# Fitting a helical minibinder to ArsC

A phenylalanine sits in a loop of the target protein ArsC, its aromatic ring conspicuous among serine and proline neighbours. That loop, with nearby loops and helices, formed the site for a 79-residue minibinder. All structures and outcomes described here were computed from predicted interfaces, and none was measured.

Target sequence: MDISKNILFVCVENAGRSQMAEAFFKKFAKNRFNVISAGTSPSFAINPMVVSVMAEIGIDLKNQQPQLLSSSMIENSKKTINMGCVDKESCPSLFVKSVDDWNVEDPKGKSIDDVRKIRDQIKNDVLNLLDSLENDV

Starting binder: SLEELLRYLKMEYQFFENQMKLIRKQAKDAKRKRKKSDDDDERELNREKEAHYKKLEKKYKEEQKKTMKKIKKVEKALQ

Backbone model:
């Protein structure tokens, strides 16, 4: 696979933020880039409220599963986005490689309205990322 | 620097060790809930959770082995 087109989204559980970012990126980038997401401490399942708010806008996440961030994922990605892995003790391999920090609020335990706001923030951040990637080509 | 890289690799090794300890506890908790439950759906969910956490521990172990190999290479280069 051509790693120059590989984008990696990372958060802690890979159950909310990075799953939404991956889905938005796939939708808007289509076949121009490859995208995956992973977590440093993946949970068993996607956050059900995240599945619900994404379904509201026509994006189906019910078959997505959290997965562990691996060294090969980092090595094989041109660009890695840290959505909320907050310190070197929790995510040391990310700090060896240059990453973009988005610092998006964790949707876990939030109201559905707050999760909608987080969803919409991530959508806008992904669109901005895509504009940046296309202009660098 | 190689010394800074070694420090990060040792932190990564410890991170995987800590995560495997937590995952073992989560697998044991899922097993306990499966054995105590009277609900067929709850038993099946916890069976799936137990299998998931055991598989996840295996993946952490594989990554930790890669980190140890990197540590050994960097330590040798620093001699």
């Amino acid at each position: 696979m051509d790693i120059s087109k590989n984008i990696l989204f990372v958060c802690v559980e890979n159950a909310g933020r990075s799953q939404m970012a991956e889905a938005f990126f796939k939708k808007f980038a289509k076949n121009r880039f490859n995208v995956i997401s992973a977590g440093t401490s993946p949970s068993f399942a996607i956050n059900p409220m995240v599945v619900s708010v994404m379904a509201e806008i026509g994006i189906d996440l019910k078959n997505q599963q959290p997965q562990l961030l691996s060294s090969s994922m980092i090595e094989n990605s041109k660009k890695t986005i840290n959505m909320g892995c907050v310190d070197k003790e929790s995510c040391p391999s990310l700090f060896v490689k240059s990453v973009d920090d988005w610092n998006v609020e964790d949707p876990k335990g939030k109201s559905i309205d707050d999760v909608r706001k987080i969803r919409d923030q991530i959508k806008n951040d992904v669109l901005n990322l895509l504009d940046s990637l296309e202009n660098d080509v | 620097s190689l010394e800074e890289l070694l420090r990060y690799l040792k932190m990564e090794y410890q991170f995987f060790e800590n995560q495997m300890k937590l995952i073992r506890k989560q697998a044991k908790d899922a097993k306990r809930k499966r054995k105590k439950s009277d609900d067929d759906d709850e038993r099946e969910l916890n069976r799936e959770k137990e299998a998931h956490y055991k598989k996840l521990e295996k993946k952490y172990k594989e990554e930790q082995k890669k980190t140890m190999k990197k540590i050994k290479k960097v330590e040798k280069a620093l001699q």

Each variant added one mutation to the best design so far, and the mutation was carried forward only if it came out ahead.

## 1. Y60A

Tyr60, in the binder's second helix, had no assignable contacts because the starting design could not be placed reliably on ArsC. Trimming it to alanine left the prediction about level, and tyrosine stayed. Ala60 only grazed the target's Leu68. With so uncertain a starting point, the tie said little about the ring's value.

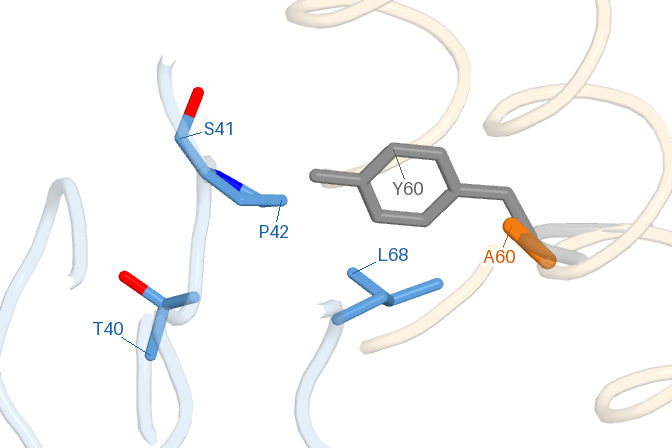
Y60A near target Thr40, Ser41, Pro42 and Leu68, with the old side chain gray, the new one orange and target residues blue. In every panel, a dashed line is a polar contact in that particular model; the description keeps to bonds found in a majority of the models.

## 2. Y8L

In the binder's first helix, Tyr8, likewise without known partners, became leucine. This variant came out ahead in the prediction and became the best design so far. Leu8 nestled against the target's Lys88, Phe95 and Val96. A compact nonpolar side chain probably suited this greasy patch better than a larger ring tipped with a hydroxyl.

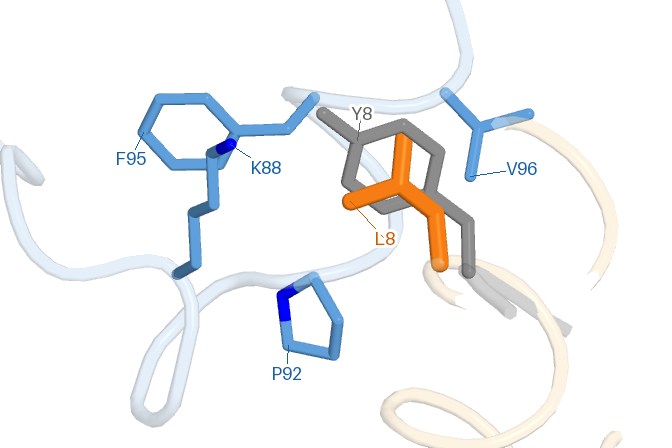
Y8L with target Lys88, Pro92, Phe95 and Val96.

## 3. F15N

Asparagine replaced the binder's Phe15, a first-helix residue lying against the target's Thr40, Ser90 and Pro92. The prediction put the variant behind. Asn15 merely brushed Glu89, Ser90 and Pro92 on ArsC, suggesting that a small amide could not cover the surface the ring had covered.

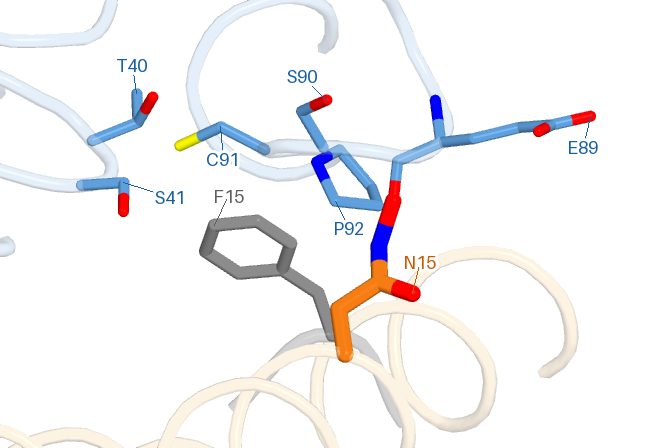
F15N with target Thr40, Glu89, Ser90 and Pro92.

## 4. L56M

Leu56 in the binder's second helix rested on the target's Pro42 and Leu68. With methionine there, the design came out far behind and had no dependable placement. Both residues are hydrophobic, so leucine's branched shape and lower flexibility may have made the difference.

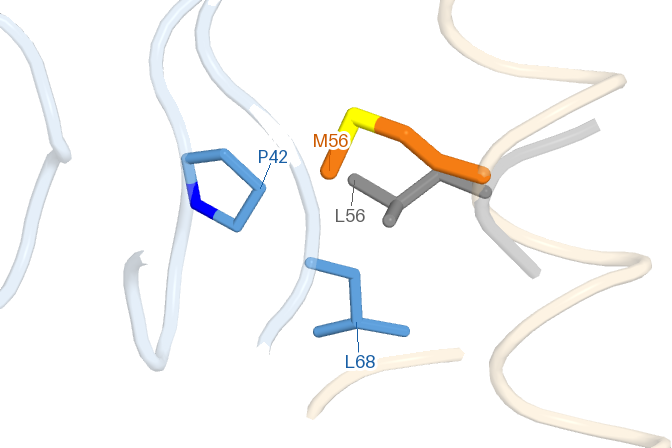
L56M with target Pro42 and Leu68.

## 5. Y53L

The binder's Tyr53, in the second helix and in only glancing contact with the target's Phe44, was changed to leucine. The variant fell far behind in the prediction, and its position on ArsC became uncertain. So faint a contact did not explain so large a loss.

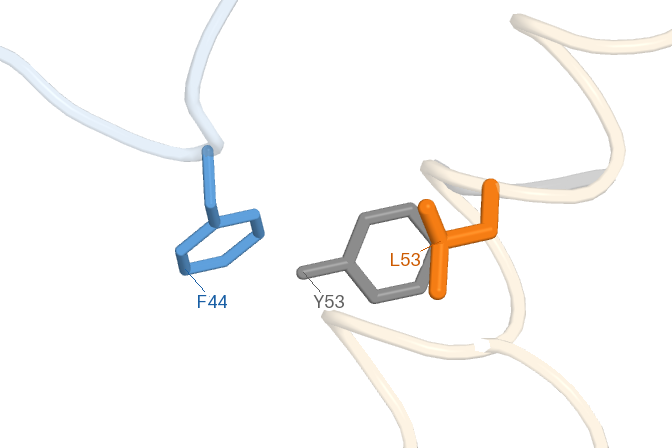
Y53L with target Phe44.

## 6. F15L

Leucine took the place of the binder's Phe15, whose ring met the target's Thr40, Ser90 and Pro92. This design came out far behind, with no trustworthy model of the complex. Taken with F15N, the result suggested a need for the ring's size and flat face, which hydrophobicity alone could not supply.

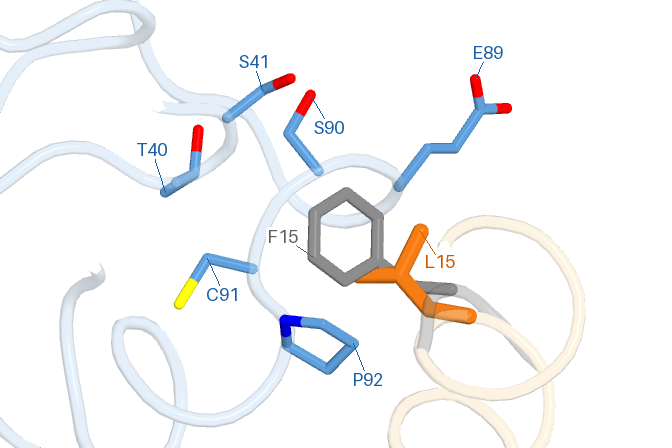
F15L with target Thr40, Ser90, Cys91 and Pro92.

## 7. E12W

Glu12, in the binder's first helix, lay against the target's Pro92 and Ser93 and hydrogen-bonded to the serine. Tryptophan in its place came out behind in the prediction.

Trp12 kept a hydrogen bond to Ser93 and reached the target's Ser71 and Ile74, but the binder shifted. Its Leu8, Met11 and Phe15 found new contacts, while Met11 left the target's Lys88 and Glu63 lost a hydrogen bond to the target's Ser71 backbone. Accommodating the bulky ring probably cost more than the added contacts returned.

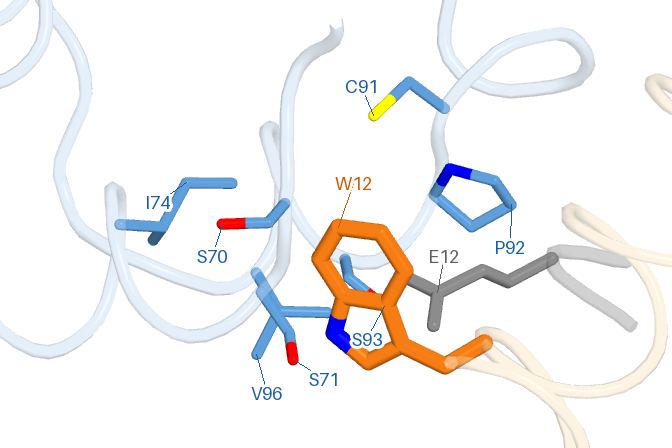
E12W with target Ser71, Ile74, Pro92 and Ser93.

## 8. Y53S

The binder's Tyr53, at the edge of the target's Phe44, became serine. The prediction placed this variant far behind and gave it no reliable docking position. Neither a hydroxyl nor leucine's nonpolar bulk had substituted for tyrosine. The ring may have supported the binder's own fold, though the contacts did not establish that.

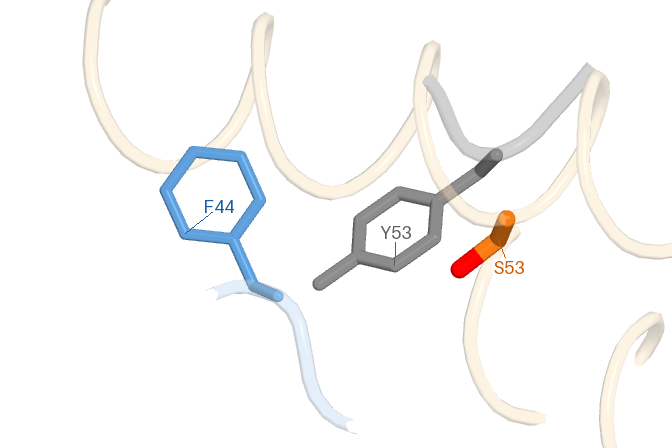
Y53S with target Phe44.

## 9. H52Y

His52, in the binder's second helix, leaned on the target's Phe44. Its mutation to tyrosine came out ahead and was carried forward alongside Y8L.

Tyr52 contacted the target's Ser43, Phe44 and Gln65 and hydrogen-bonded to the Ser43 backbone. Its longer reach probably let it combine ring packing with a polar anchor. Elsewhere, the binder's Glu48 settled against Phe44 and its Arg7 no longer sat near the like-charged target Lys88, although its Met11 and Glu12 lost packing against Lys88 and Ser93, respectively.

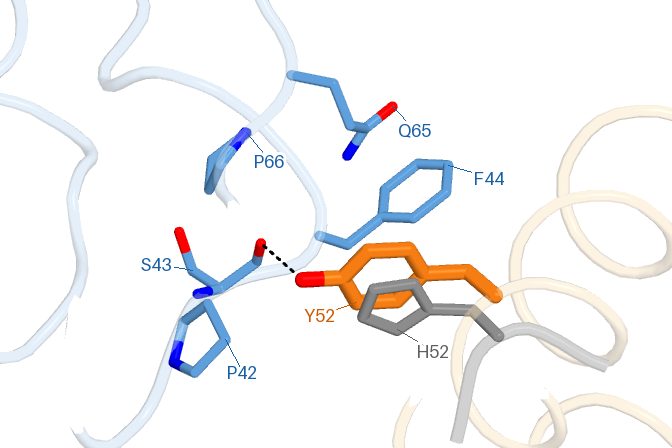
H52Y with target Ser43, Phe44, Gln65 and Pro66.

## 10. E12W

Tryptophan was tried at binder position 12 in the design carrying Tyr52, where Glu12 rested against the target's Pro92. The variant came out far behind in the prediction and could not be placed with confidence. Losses in both backgrounds suggested that the large ring fitted poorly here.

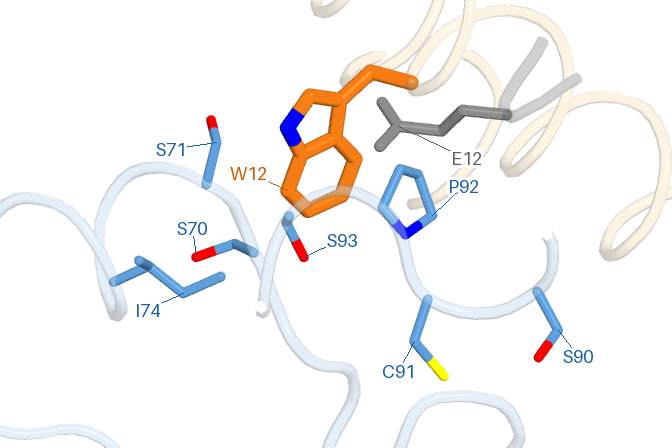
E12W with target Ser71, Ile74, Ser90, Pro92 and Ser93.

## 11. E63N

The binder's Glu63, in the second helix, touched the target's Ser70 and hydrogen-bonded to both the backbone and side chain of Ser71. Changing it to asparagine put the design far behind. Asn63 bonded instead to the backbone of the target's Leu69. The shorter, neutral amide apparently could not reproduce the carboxylate's hold on Ser71.

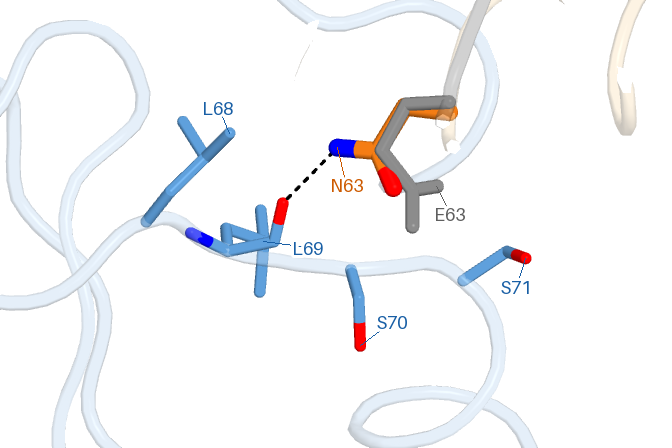
E63N with target Leu68, Leu69, Ser70 and Ser71.

## 12. Q19T

Threonine replaced Gln19, which hydrogen-bonded from the binder's first helix to the target's Ser41. In the prediction this variant came out far behind, with no settled position. Threonine was probably too short to span the gap, and its branching next to the backbone is also less favorable in a helix.

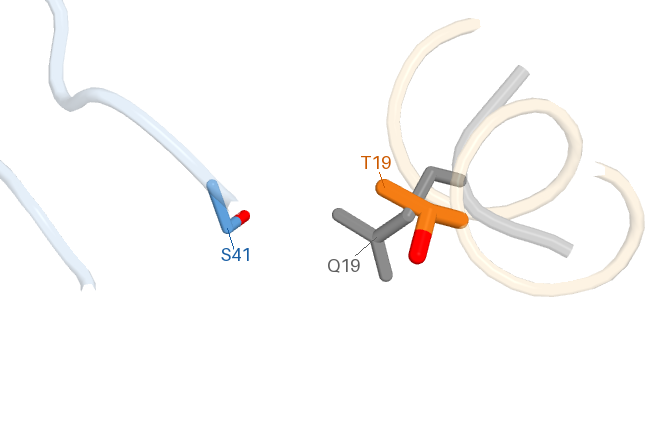
Q19T with target Ser41.

## 13. E48R

Glu48 in the binder's second helix lay alongside the target's Phe44. Reversing its charge with arginine left the variant behind the best design so far. Arg48 met the same ring, so the contacts offered no explanation.

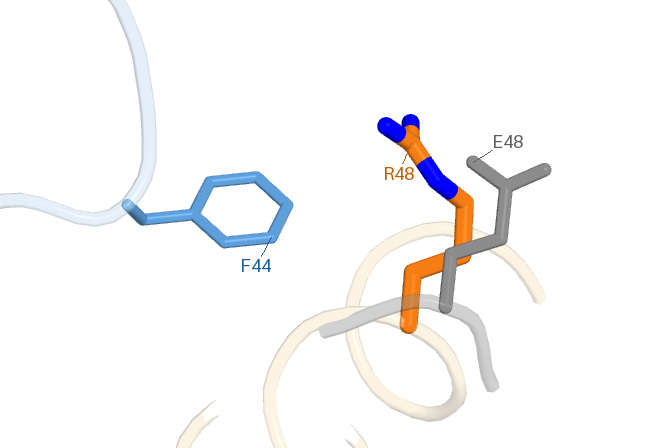
E48R with target Phe44.

## 14. E12K

The binder's Glu12, in contact with the target's Pro92, became lysine. The design came out far behind, and the modelled complex was unreliable. With tryptophan also losing, this position seemed to prefer glutamate's moderate size and its ability to accept hydrogen bonds.

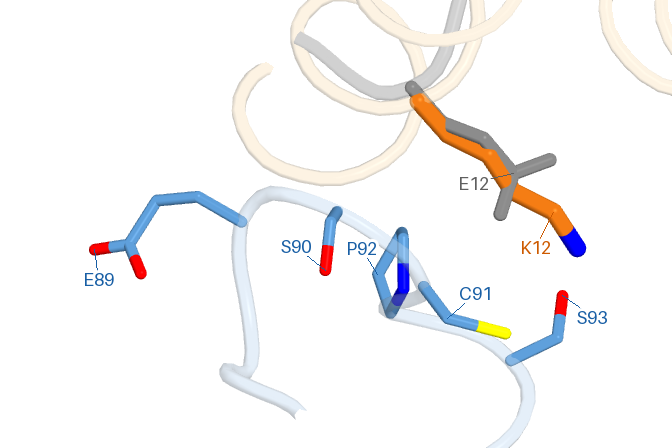
E12K laid onto the earlier design's pose, with target Glu89, Ser90, Pro92 and Ser93.

## 15. K59Q

Lys59, in the binder's second helix, skimmed the target's Leu68. Glutamine there came out ahead in the prediction, and K59Q joined Y8L and H52Y. Gln59 touched Leu68 just as lightly, so contacts did not account for the gain. Removing a positive charge beside a nonpolar residue may have helped.

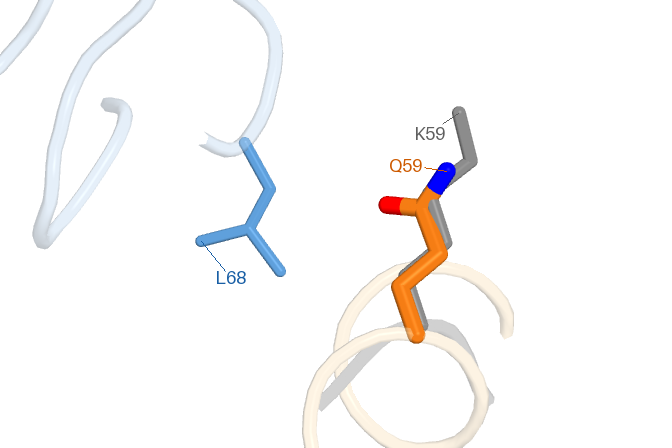
K59Q with target Leu68.

## 16. Y52H

The binder's Tyr52 now hydrogen-bonded to the backbones of the target's Ser43 and Pro66 while lying against Ser43, Phe44 and Gln65. Returning it to histidine sent the design far behind.

His52 retained only the Phe44 contact, and the target's Ser93 exchanged a hydrogen bond with binder Glu12 for one with binder Lys70. The reversal supported the inference that tyrosine's reach to the target backbone mattered.

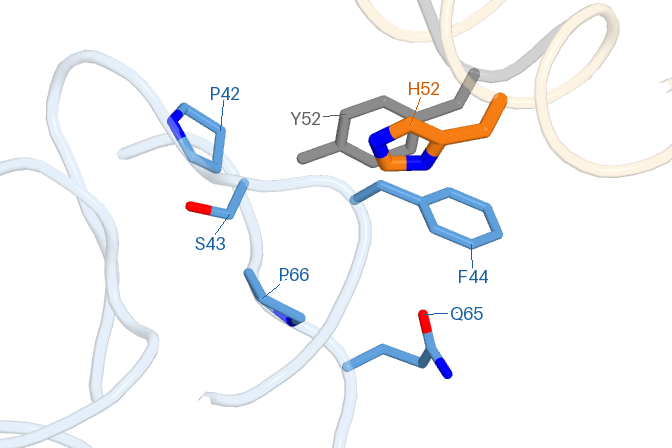
Y52H with target Ser43, Phe44, Gln65 and Pro66.

## 17. Q59R

Arginine replaced the binder's Gln59, which lightly touched the target's Leu68. The variant came out far behind in the prediction, although Arg59 made the same marginal contact. Glutamine had now beaten both lysine and arginine, consistent with a penalty for positive charge here, though no contact showed why.

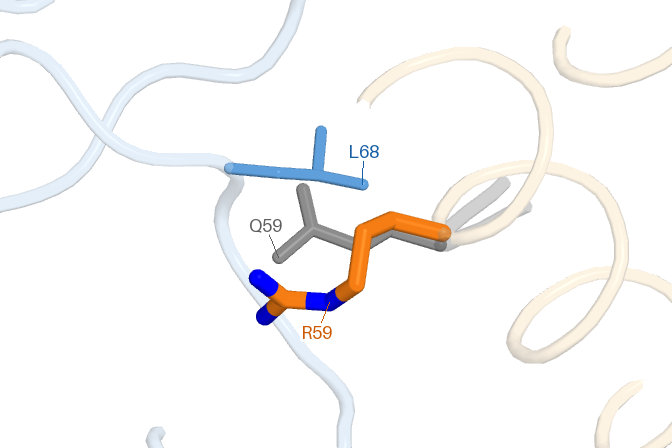
Q59R with target Leu68.

## 18. I23R

Ile23, in the binder's first helix, had no lasting contact with ArsC. Mutated to arginine, it gave a variant that came out ahead and was kept.

Arg23 hydrogen-bonded to the target's Ser41 and the backbone of Pro42, probably because its long side chain brought donors within reach of the loop. The binder's Lys66 also gained a hydrogen bond to target Ser71. These gains apparently outweighed binder Leu56 losing contact with target Leu68 and binder Lys70 approaching the like-charged target Lys97.

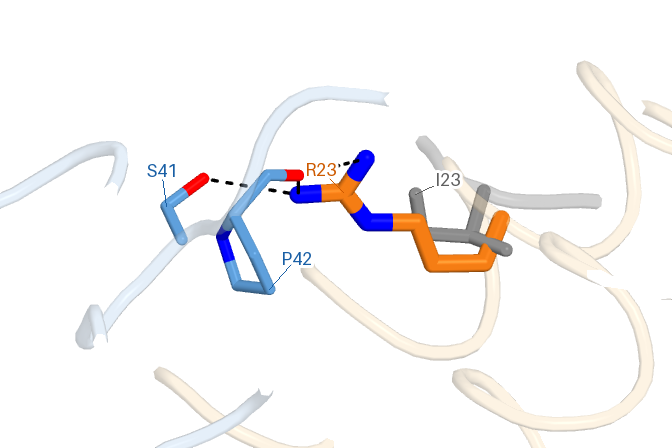
I23R with target Ser41 and Pro42.

## What ArsC wants from a binder

The best design overall carried Y8L, I23R, H52Y and K59Q. It came out far ahead of the start, with a confidently predicted interface.

Final binder: SLEELLRLLKMEYQFFENQMKLRRKQAKDAKRKRKKSDDDDERELNREKEAYYKKLEKQYKEEQKKTMKKIKKVEKALQ

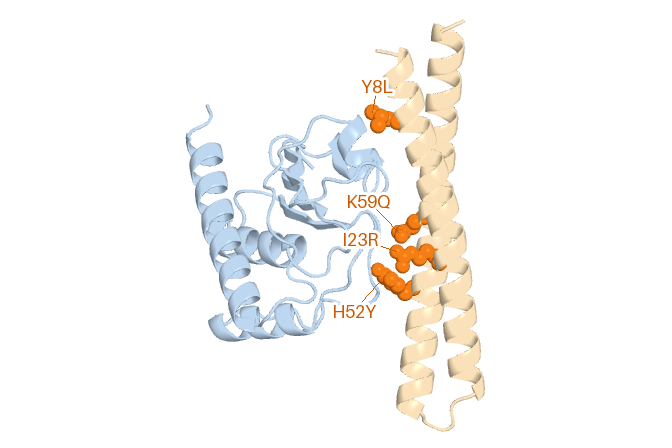
The final complex, with ArsC pale blue, the binder pale orange and side chains that differ from the start as orange spheres.

On the binder's first helix, the predictions favored a compact hydrophobic residue at position 8 against the target's Phe95 and Val96, and an aromatic ring at 15 over Thr40, Ser90 and Pro92. They also favored glutamate at 12 beside the target's Ser93, and long hydrogen-bonding side chains at 19 and 23 reaching Ser41.

On the second helix, they favored tyrosine at 52, which met the target's Phe44 and bonded to nearby backbone, leucine at 56 against Pro42, and glutamate at 63 holding Ser71. Glutamate at 48, tyrosine at 53 and neutral glutamine at 59 were preferred for less evident reasons.

The predictions disfavored giving up the rings at binder positions 15 and 53, shortening the polar side chains at 19 and 63, placing tryptophan at 12, and putting positive charge at 12, 48 or 59. Even methionine for leucine at 56 fared badly, so a side chain's shape appeared to matter as well as its chemical class.